# Side-chain changes in a nanobody against a DUF211 protein

The target is a DUF211 domain-containing protein from Thermoprotei, and the sequence used here may represent one domain of it. The site in question combines helix, strand and loop residues.

Target sequence: MNTFKYRTWYLDNDLQVRGWVPSNSDIGVTKLTLDVLKPREISITDLALALGEIKGINNVEIYVTEVDAKTETLKITISGWNIPPEEIEELINKYGSIRSIDAVVVSRKRQ

Starting nanobody (VHH) sequence: QWQLVESGGGLVQAGGSLRLSCTASGFTVSDYVMGWYRQTAGNEREWVAVIFSTGGANYADSVKGRFTISRDNAKNTVYLQMNSLKPEDTAVYYCAAIDFSGGLTYHWGQGTPVTVSS

This is the structural model for those sequences.
């Protein structure tokens, strides 16, 4: 019998001994995707940097998906751990108009 | 009621400087994207400079390096420092607040005329 199985089994048991129990703190929003309309004069670099300052965010991607004479449509993807959707929406609304929240990912923390 | 009042326009020689002011009432300038726009007769209003709620700024290529937008939150006022002025900078300058709630809405001031003579 491989001793590797015993080590894996103890690791699972260690997580349970450390009080690993499903709870609200074990589940968090890990990704948001938003469709945003902005005037052309507004910089997506400044928006991305501002979003990156929010606690829990690890990655910000902004793609320009449509361009017309006065506006641009953005696809904004934000990922991290337990990212705050309300704070993200409030910040985005200082740079552009949110047309929709296209995706939300909720994940359970794993050890 | 949202109000924006521009001041500081006038006649200036090429190479000179002016500072425009925009004092807001009914809202807090640091909560919005604030900007300066300009218009000549028979043309559409064009973007000059914007300042974000975070303090960062963006400029049209034609004014970059010559104009500086700034904000004094205590006075609820936005400024446009215009240096090295050229005759093509002649226009009516408008302050705007961009409101993103419920869509995309510009709130405009009355404008302040600037004339740059050769």
């Amino acid at each position: 019998m491989n001793t590797f199985k015993y080590r894996t089994w103890y690791l699972d048991n260690d997580l349970q001994v450390r009080g690993w129990v499903p709870s609200n703190s074990d589940i968090g929003v890990t990704k948001l995707t938003l469709d945003v309309l902005k005037p052309r004069e507004i910089s997506i670099t400044d928006l991305a940097l501002a979003l990156g300052e929010i606690k829990g965010i690890n990655n910000v991607e902004i793609y320009v998906t449509e361009v017309d004479a006065k506006t641009e449509t953005l696809k904004i993807t934000i990922s991290g751990w337990n990212i705050p959707p309300e704070e993200i929406e409030e910040l985005i609304n200082k740079y552009g108009s949110i047309r929709s929240i296209d995706a939300v990912v909720v994940s359970r923390k794993r050890q | 009621q949202w109000q924006l009042v521009e001041s500081g326009g006038g006649l200036v020689q090429a190479g000179g400087s002016l500072r425009l002011s925009c004092t807001a009432s009914g809202f807090t300038v640091s909560d919005y994207v604030m900007g300066w726009y300009r218009q000549t007769a028979g043309n559409e209003r064009e973007w000059v400079a914007v300042i974000f709620s975070t303090g960062g700024a963006n400029y049209a290529d034609s004014v970059k390096g010559r104009f500086t937008i700034s904000r004094d939150n205590a006075k609820n006022t936005v400024y446009l420092q215009m240096n090295s002025l050229k005759p093509e900078d002649t226009a009516v300058y408008y302050c705007a607040a961009i409101d993103f709630s419920g869509g995309l809405t510009y709130h405009w001031g009355q404008g302040t005329p600037v004339t740059v003579s050769s």

Residues are numbered sequentially along each chain, without an antibody numbering scheme. On the target, the site comprises D46, L91, N93, K94 and Y95 in helices, L37, P39 and S97 in strands, and E41, I42, S43 and G96 in loops. Each trial modifies the best design so far, called the baseline, and is compared with it. All structures and changes in binding are computed, and none has been measured.

## Trial 1: L104V

L104V shortens a hydrophobic side chain in the binder's CDR3. The starting design cannot be placed reliably on the target, so the contacts of L104 are unknown. The variant outperforms it in silico and becomes the baseline. V104 rests against target L37 and P39, which suggests that a compact, branched side chain suits this nonpolar patch.

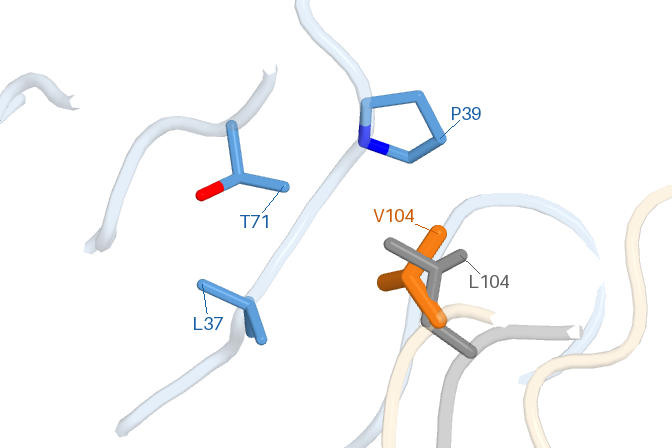
L104V is shown near target L37, P39 and T71, with the old side chain in gray, the new one in orange and target residues in blue. Each close-up shows one of several predicted models, with close polar atoms joined by dashes; the text goes by what most predictions agree on, which may be fewer bonds.

## Trial 2: V50R+F100Y

V50R+F100Y alters two binder loops. V50 in CDR2 lies against target E41, while F100 in CDR3 contacts target P39, I42, K94, Y95, G96 and S97 and hydrogen-bonds to S97 through its backbone. Computed binding goes down sharply. The variant has no dependable placement, so its contacts cannot be read. The long arginine or the added hydroxyl may crowd the interface, but their effects are not separated.

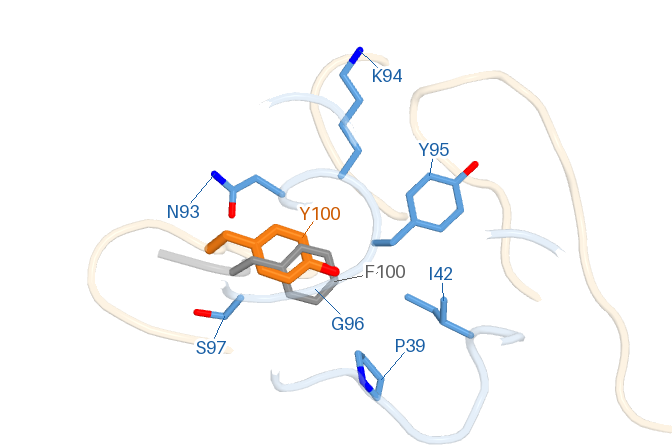
F100Y is laid onto the baseline pose beside target P39, I42 and N93 to S97.

## Trial 3: F100I

F100I replaces the binder's ring between target P39 and the K94 to S97 segment with a branched aliphatic group. The result is a large predicted loss, and the binding geometry becomes uncertain. Hydrophobicity alone therefore seems insufficient here, and the flat shape of phenylalanine may matter.

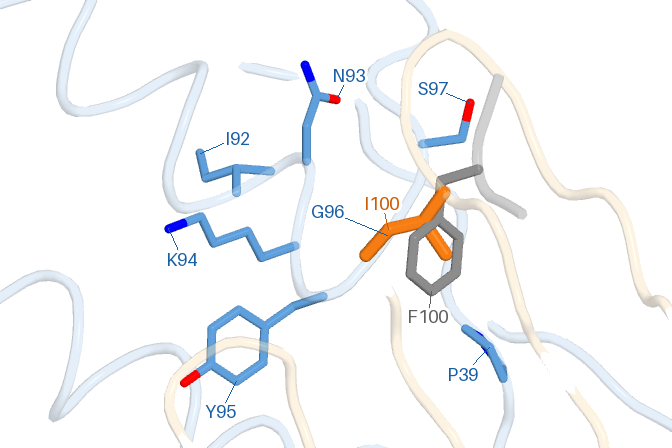
F100I is superimposed on the baseline pose, with target P39 and I92 to S97.

## Trial 4: F100L

F100L puts leucine at the same binder position, where phenylalanine touches target P39, I42 and K94 to S97. This variant comes out behind in the prediction, though by less than the isoleucine variant. Its position on the target is also unresolved. Leucine branches at the same carbon as phenylalanine and may imitate it somewhat better, while still lacking the broad ring face.

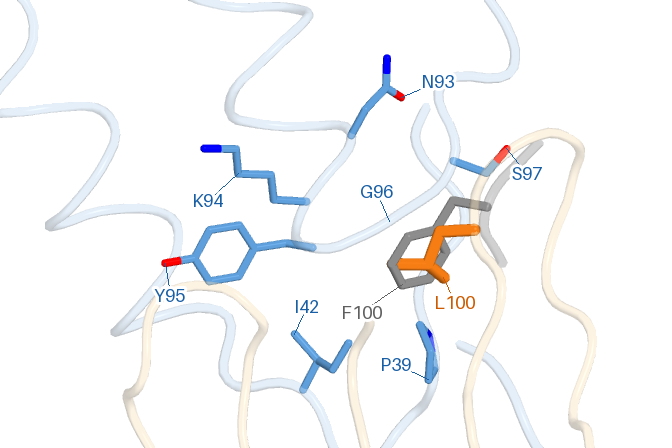
F100L appears with target P39, I42 and N93 to S97.

## Trial 5: F100Q+G103N

F100Q+G103N introduces amide side chains into CDR3. In the baseline, binder F100 lies against target P39, I42 and K94 to S97, and the backbones of both F100 and G103 hydrogen-bond to target S97. Predicted binding is greatly reduced, and no reliable arrangement of the complex emerges. Losing the ring is a plausible cause given the preceding trials, although G103N may contribute.

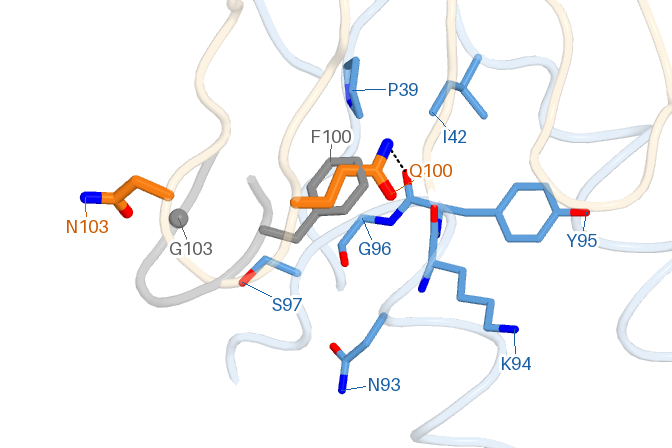
The F100Q+G103N variant is drawn near target P39, I42 and N93 to S97.

## Trial 6: S53P+A57T

S53P+A57T changes the binder's CDR2, where S53 only grazes target K94 and A57 makes no consistent contact. Computed binding goes up markedly, and both changes are carried forward.

P53 now sits against target K94, and T57 brushes target D46. Elsewhere, binder F100 gains contact with target N93 and binder Y106 with target P39, while the backbone bonds from binder F100 and G103 to target S97 disappear. Proline may stiffen the loop and offer a nonpolar surface to the lysine's aliphatic stem, but neither change is tested alone.

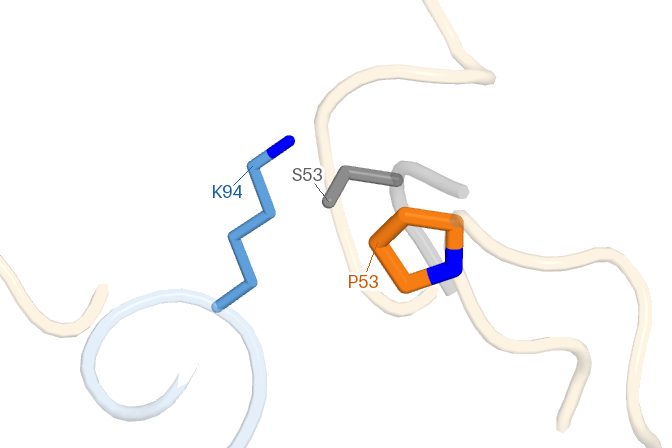
S53P is shown beside target K94.

## Trial 7: F52Y

F52Y adds a hydroxyl to a CDR2 ring that touches target I42, S43, D46 and Y95. The change brings a large predicted gain and joins the baseline.

Y52 stays against target I42, D46 and Y95, and now hydrogen-bonds to D46 and to the backbone of S43. Binder T54 gains packing against target Y95, and the CDR3 backbone bonds to target S97 return, while the F100 and Y106 contacts added in trial 6 lapse. Tyrosine probably suits this position because its ring covers nonpolar surface while its hydroxyl reaches polar partners.

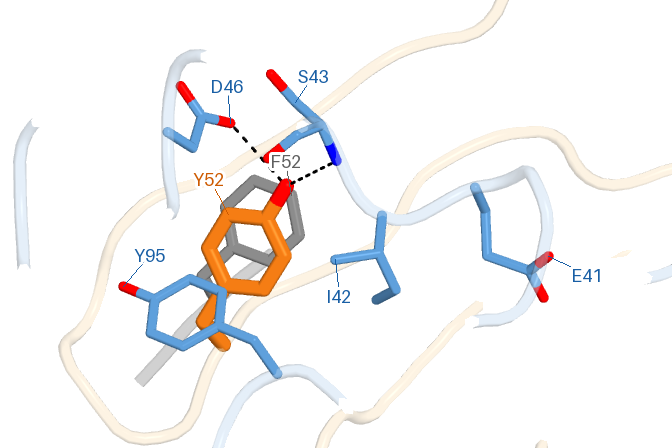
F52Y is drawn among target E41, I42, S43, D46 and Y95.

## Trial 8: Y106H

Y106H exchanges a CDR3 tyrosine that hydrogen-bonds to target E41 for histidine. Predicted binding is essentially unchanged, and the baseline keeps tyrosine. H106 also bonds to E41, and binder V104 picks up contact with target K38. Either polar ring appears able to supply the donor that the glutamate accepts.

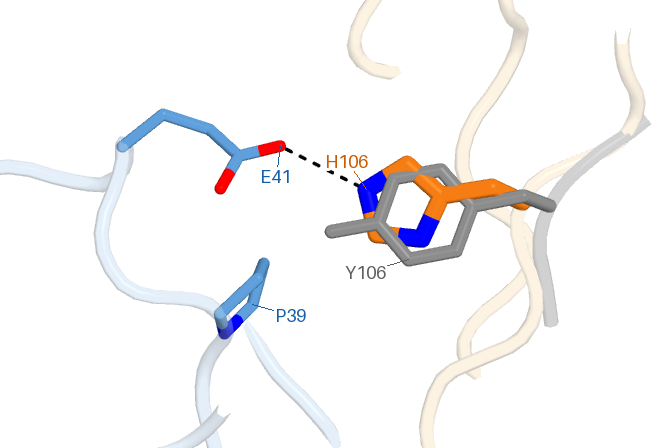
Y106H appears next to target P39 and E41.

## Trial 9: F100G

F100G removes the binder side chain that, in the present baseline, contacts target P39 and K94 to S97. The variant underperforms in silico.

G100 keeps the backbone bond to target S97 and adds one to the backbone of target N93, but the ring's packing is gone. Other loops adjust: binder V33 and P53 meet target Y95, and binder Y52 trades its bond to target D46 for one to the E41 backbone. Binder P53 also leaves target K94, and binder T54 loses its bond to target Y95. The new contacts may compensate in part for the missing ring.

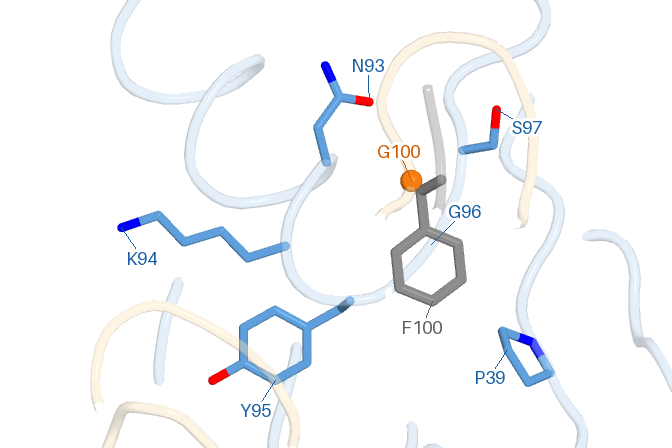
F100G is shown with target P39 and N93 to S97.

## Trial 10: Y52F+F100L

Y52F+F100L removes the binder hydroxyl that bonds to target S43 and D46, together with the ring lying against target P39 and K94 to S97. The pair comes out far behind in the prediction. F52 touches target I42, S43, D46 and Y95 without hydrogen bonds, while L100 retains most of phenylalanine's contacts. Both changes probably cost something, since trials 4 and 7 favor F100 and Y52 individually.

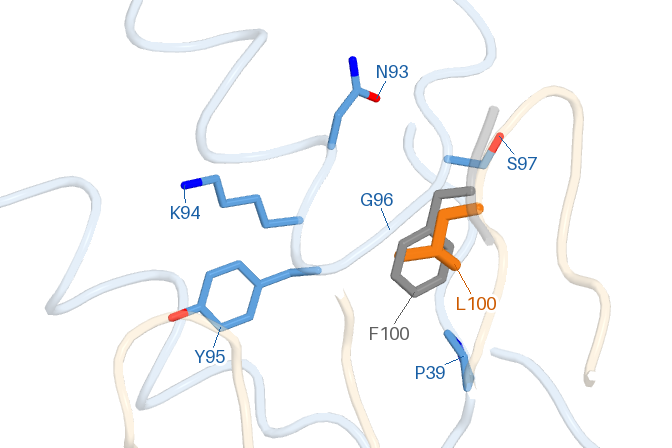
F100L is drawn alongside target P39 and N93 to S97.

## Trial 11: F100I+V104T

F100I+V104T alters two binder residues that share target P39, with F100 also touching target K94 to S97 and V104 touching target L37. Computed binding goes down steeply.

I100 reaches only target Y95, G96 and S97, and T104 just skims P39. The CDR3 backbone bonds to target S97 are lost, as is the packing of binder T54 against target Y95. A polar threonine may suit the nonpolar patch poorly, but isoleucine was already costly alone, so the share due to V104T is unknown.

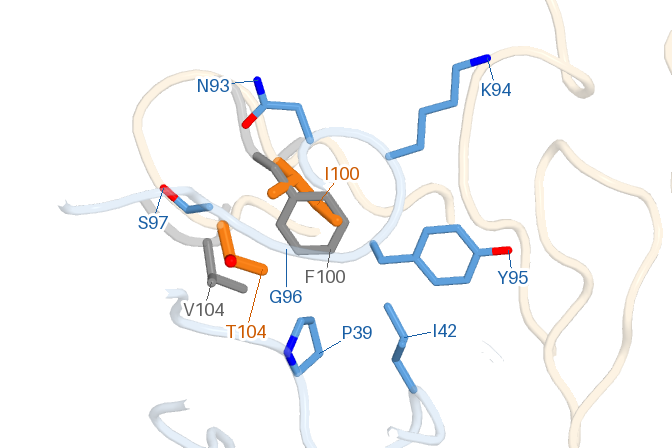
The F100I+V104T variant appears with target P39, I42 and N93 to S97.

## Trial 12: F100T

F100T places a small polar residue where the binder's ring meets target P39 and K94 to S97. A large predicted loss follows.

T100 hydrogen-bonds to the backbones of target N93 and G96 and keeps its backbone bond to S97, but packs only against G96. Binder Y106 gains packing with target E41, while binder T54 loses it with target Y95. Added hydrogen bonds apparently cannot replace the ring. The contacts do not clearly explain why threonine fares worse than glycine.

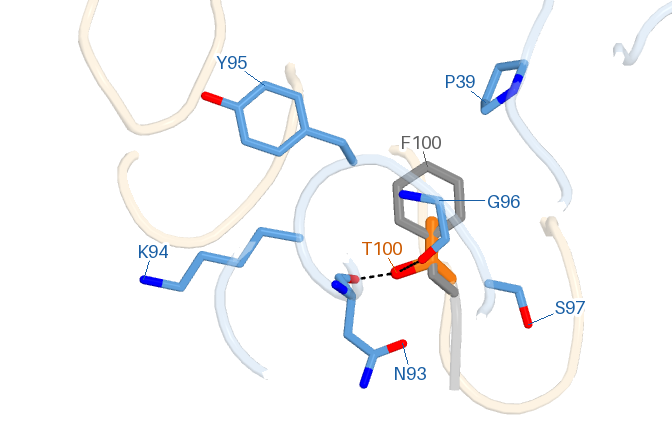
F100T is shown near target P39 and N93 to S97.

## Trial 13: V33F

V33F enlarges a CDR1 residue that rests on target I42. The variant underperforms in silico by a wide margin. F33 touches both I42 and Y95 of the target, but binder Y52 loses its packing against those same residues. Binder P53 also parts from target K94, while binder V104 gains target T71. The larger ring probably displaces CDR2 from surface that it already covers well.

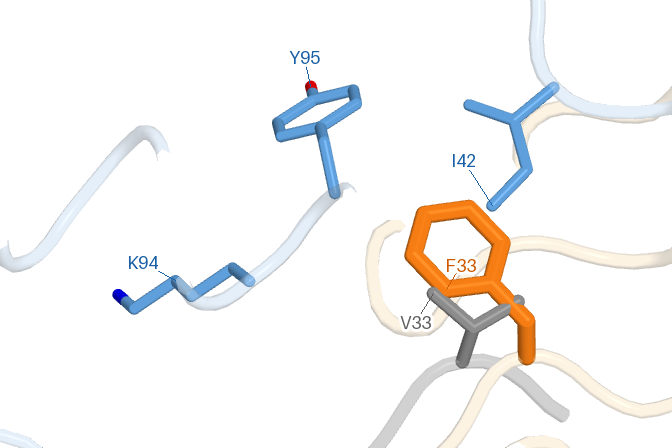
V33F is drawn with target I42, K94 and Y95.

## Trial 14: Y52K

Y52K substitutes lysine for the binder tyrosine that contacts target I42, D46 and Y95 and hydrogen-bonds to S43 and D46. Predicted binding is strongly reduced. K52 forms a salt bridge with target D46 and still touches Y95, but it loses the I42 contact and the S43 backbone bond. Charge pairing seems a poor substitute for a rigid ring with a well-placed hydroxyl.

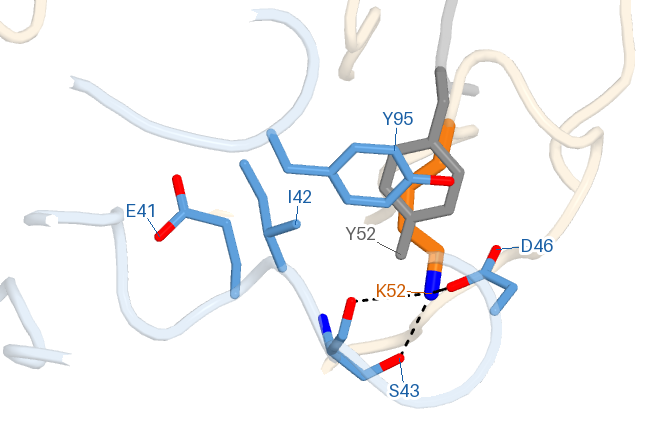
Y52K appears among target E41, I42, S43, D46 and Y95.

## Trial 15: P53W+F100L

P53W+F100L replaces the binder proline beside target K94 and the phenylalanine against target P39 and K94 to S97. Computed binding goes down substantially.

W53 reaches target L91 as well as K94, and L100 preserves most of the ring's contacts. Binder V104 and Y106 gain packing with target T71 and E41 respectively, but binder T54 loses both its hydrogen bond and its packing with target Y95. Tryptophan may disturb the CDR2 loop, although its effect cannot be separated from that of F100L.

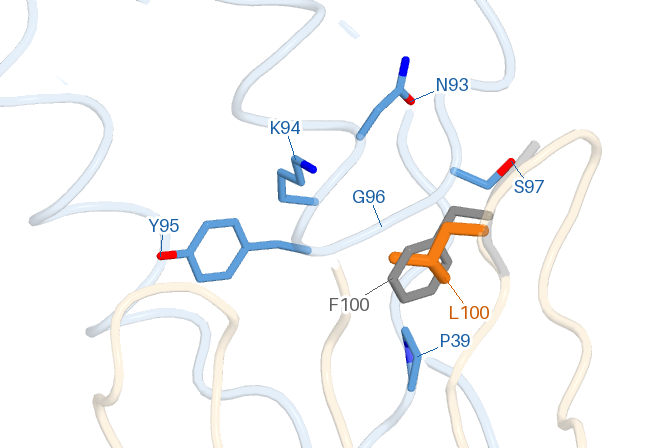
F100L is shown beside target P39 and N93 to S97.

## Trial 16: G103T

G103T adds a side chain to a CDR3 glycine whose backbone hydrogen-bonds to target S97. The variant comes out about level in the prediction, and the baseline keeps glycine. T103 preserves the bond, and the backbone of binder G102 also bonds to S97. The position probably tolerates threonine because its interaction runs through the main chain.

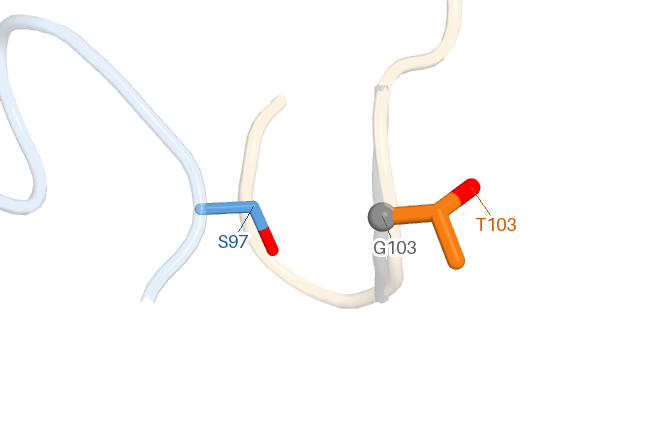
G103T is drawn next to target S97.

## The design with F52Y+S53P+A57T+L104V

The best design of the series is the baseline set in trial 7, carrying F52Y+S53P+A57T+L104V. It far outperforms the starting nanobody in silico, and its interface is predicted with confidence.

Final sequence: QWQLVESGGGLVQAGGSLRLSCTASGFTVSDYVMGWYRQTAGNEREWVAVIYPTGGTNYADSVKGRFTISRDNAKNTVYLQMNSLKPEDTAVYYCAAIDFSGGVTYHWGQGTPVTVSS

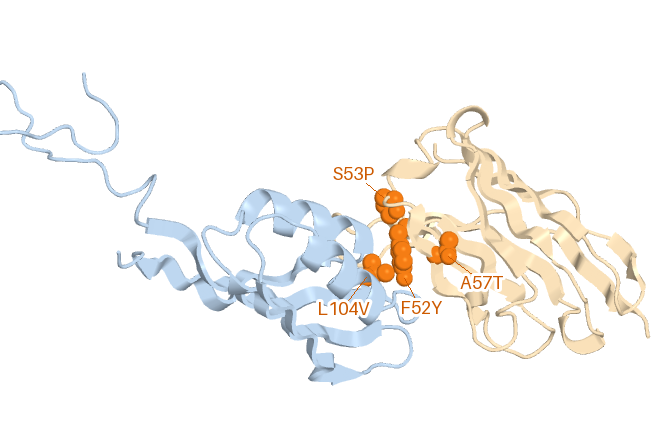
The whole final complex is shown with the target in pale blue, the binder in pale orange and the side chains that differ from the start as orange spheres.

## What the predictions favor

The predictions favor an interface carried by two aromatic binder residues. At position 100, phenylalanine spans target P39 and K94 to S97, and every variant that replaces it falls behind. At position 52, tyrosine combines packing against target I42 and Y95 with hydrogen bonds to D46 and the S43 backbone.

Compact side chains are favored around these rings: binder V104 against target L37 and P39, binder V33 against target I42, and binder P53 against target K94, the last supported only together with T57. Binder Y37, W47, V50, N58, I98 and Y106 surround target E41, though most are not tested individually. Histidine at binder position 106 and threonine at 103 are tolerated, and each preserves the existing hydrogen bond.

The predictions disfavor aliphatic or small residues at binder position 100, phenylalanine or lysine at 52, and a bulky ring at 33. V50R, P53W, F100Y, F100Q, G103N and V104T occur only in unfavorable pairs, so their separate effects remain uncertain. Across the series, a new hydrogen bond or salt bridge does not make up in predicted binding for the loss of either aromatic ring.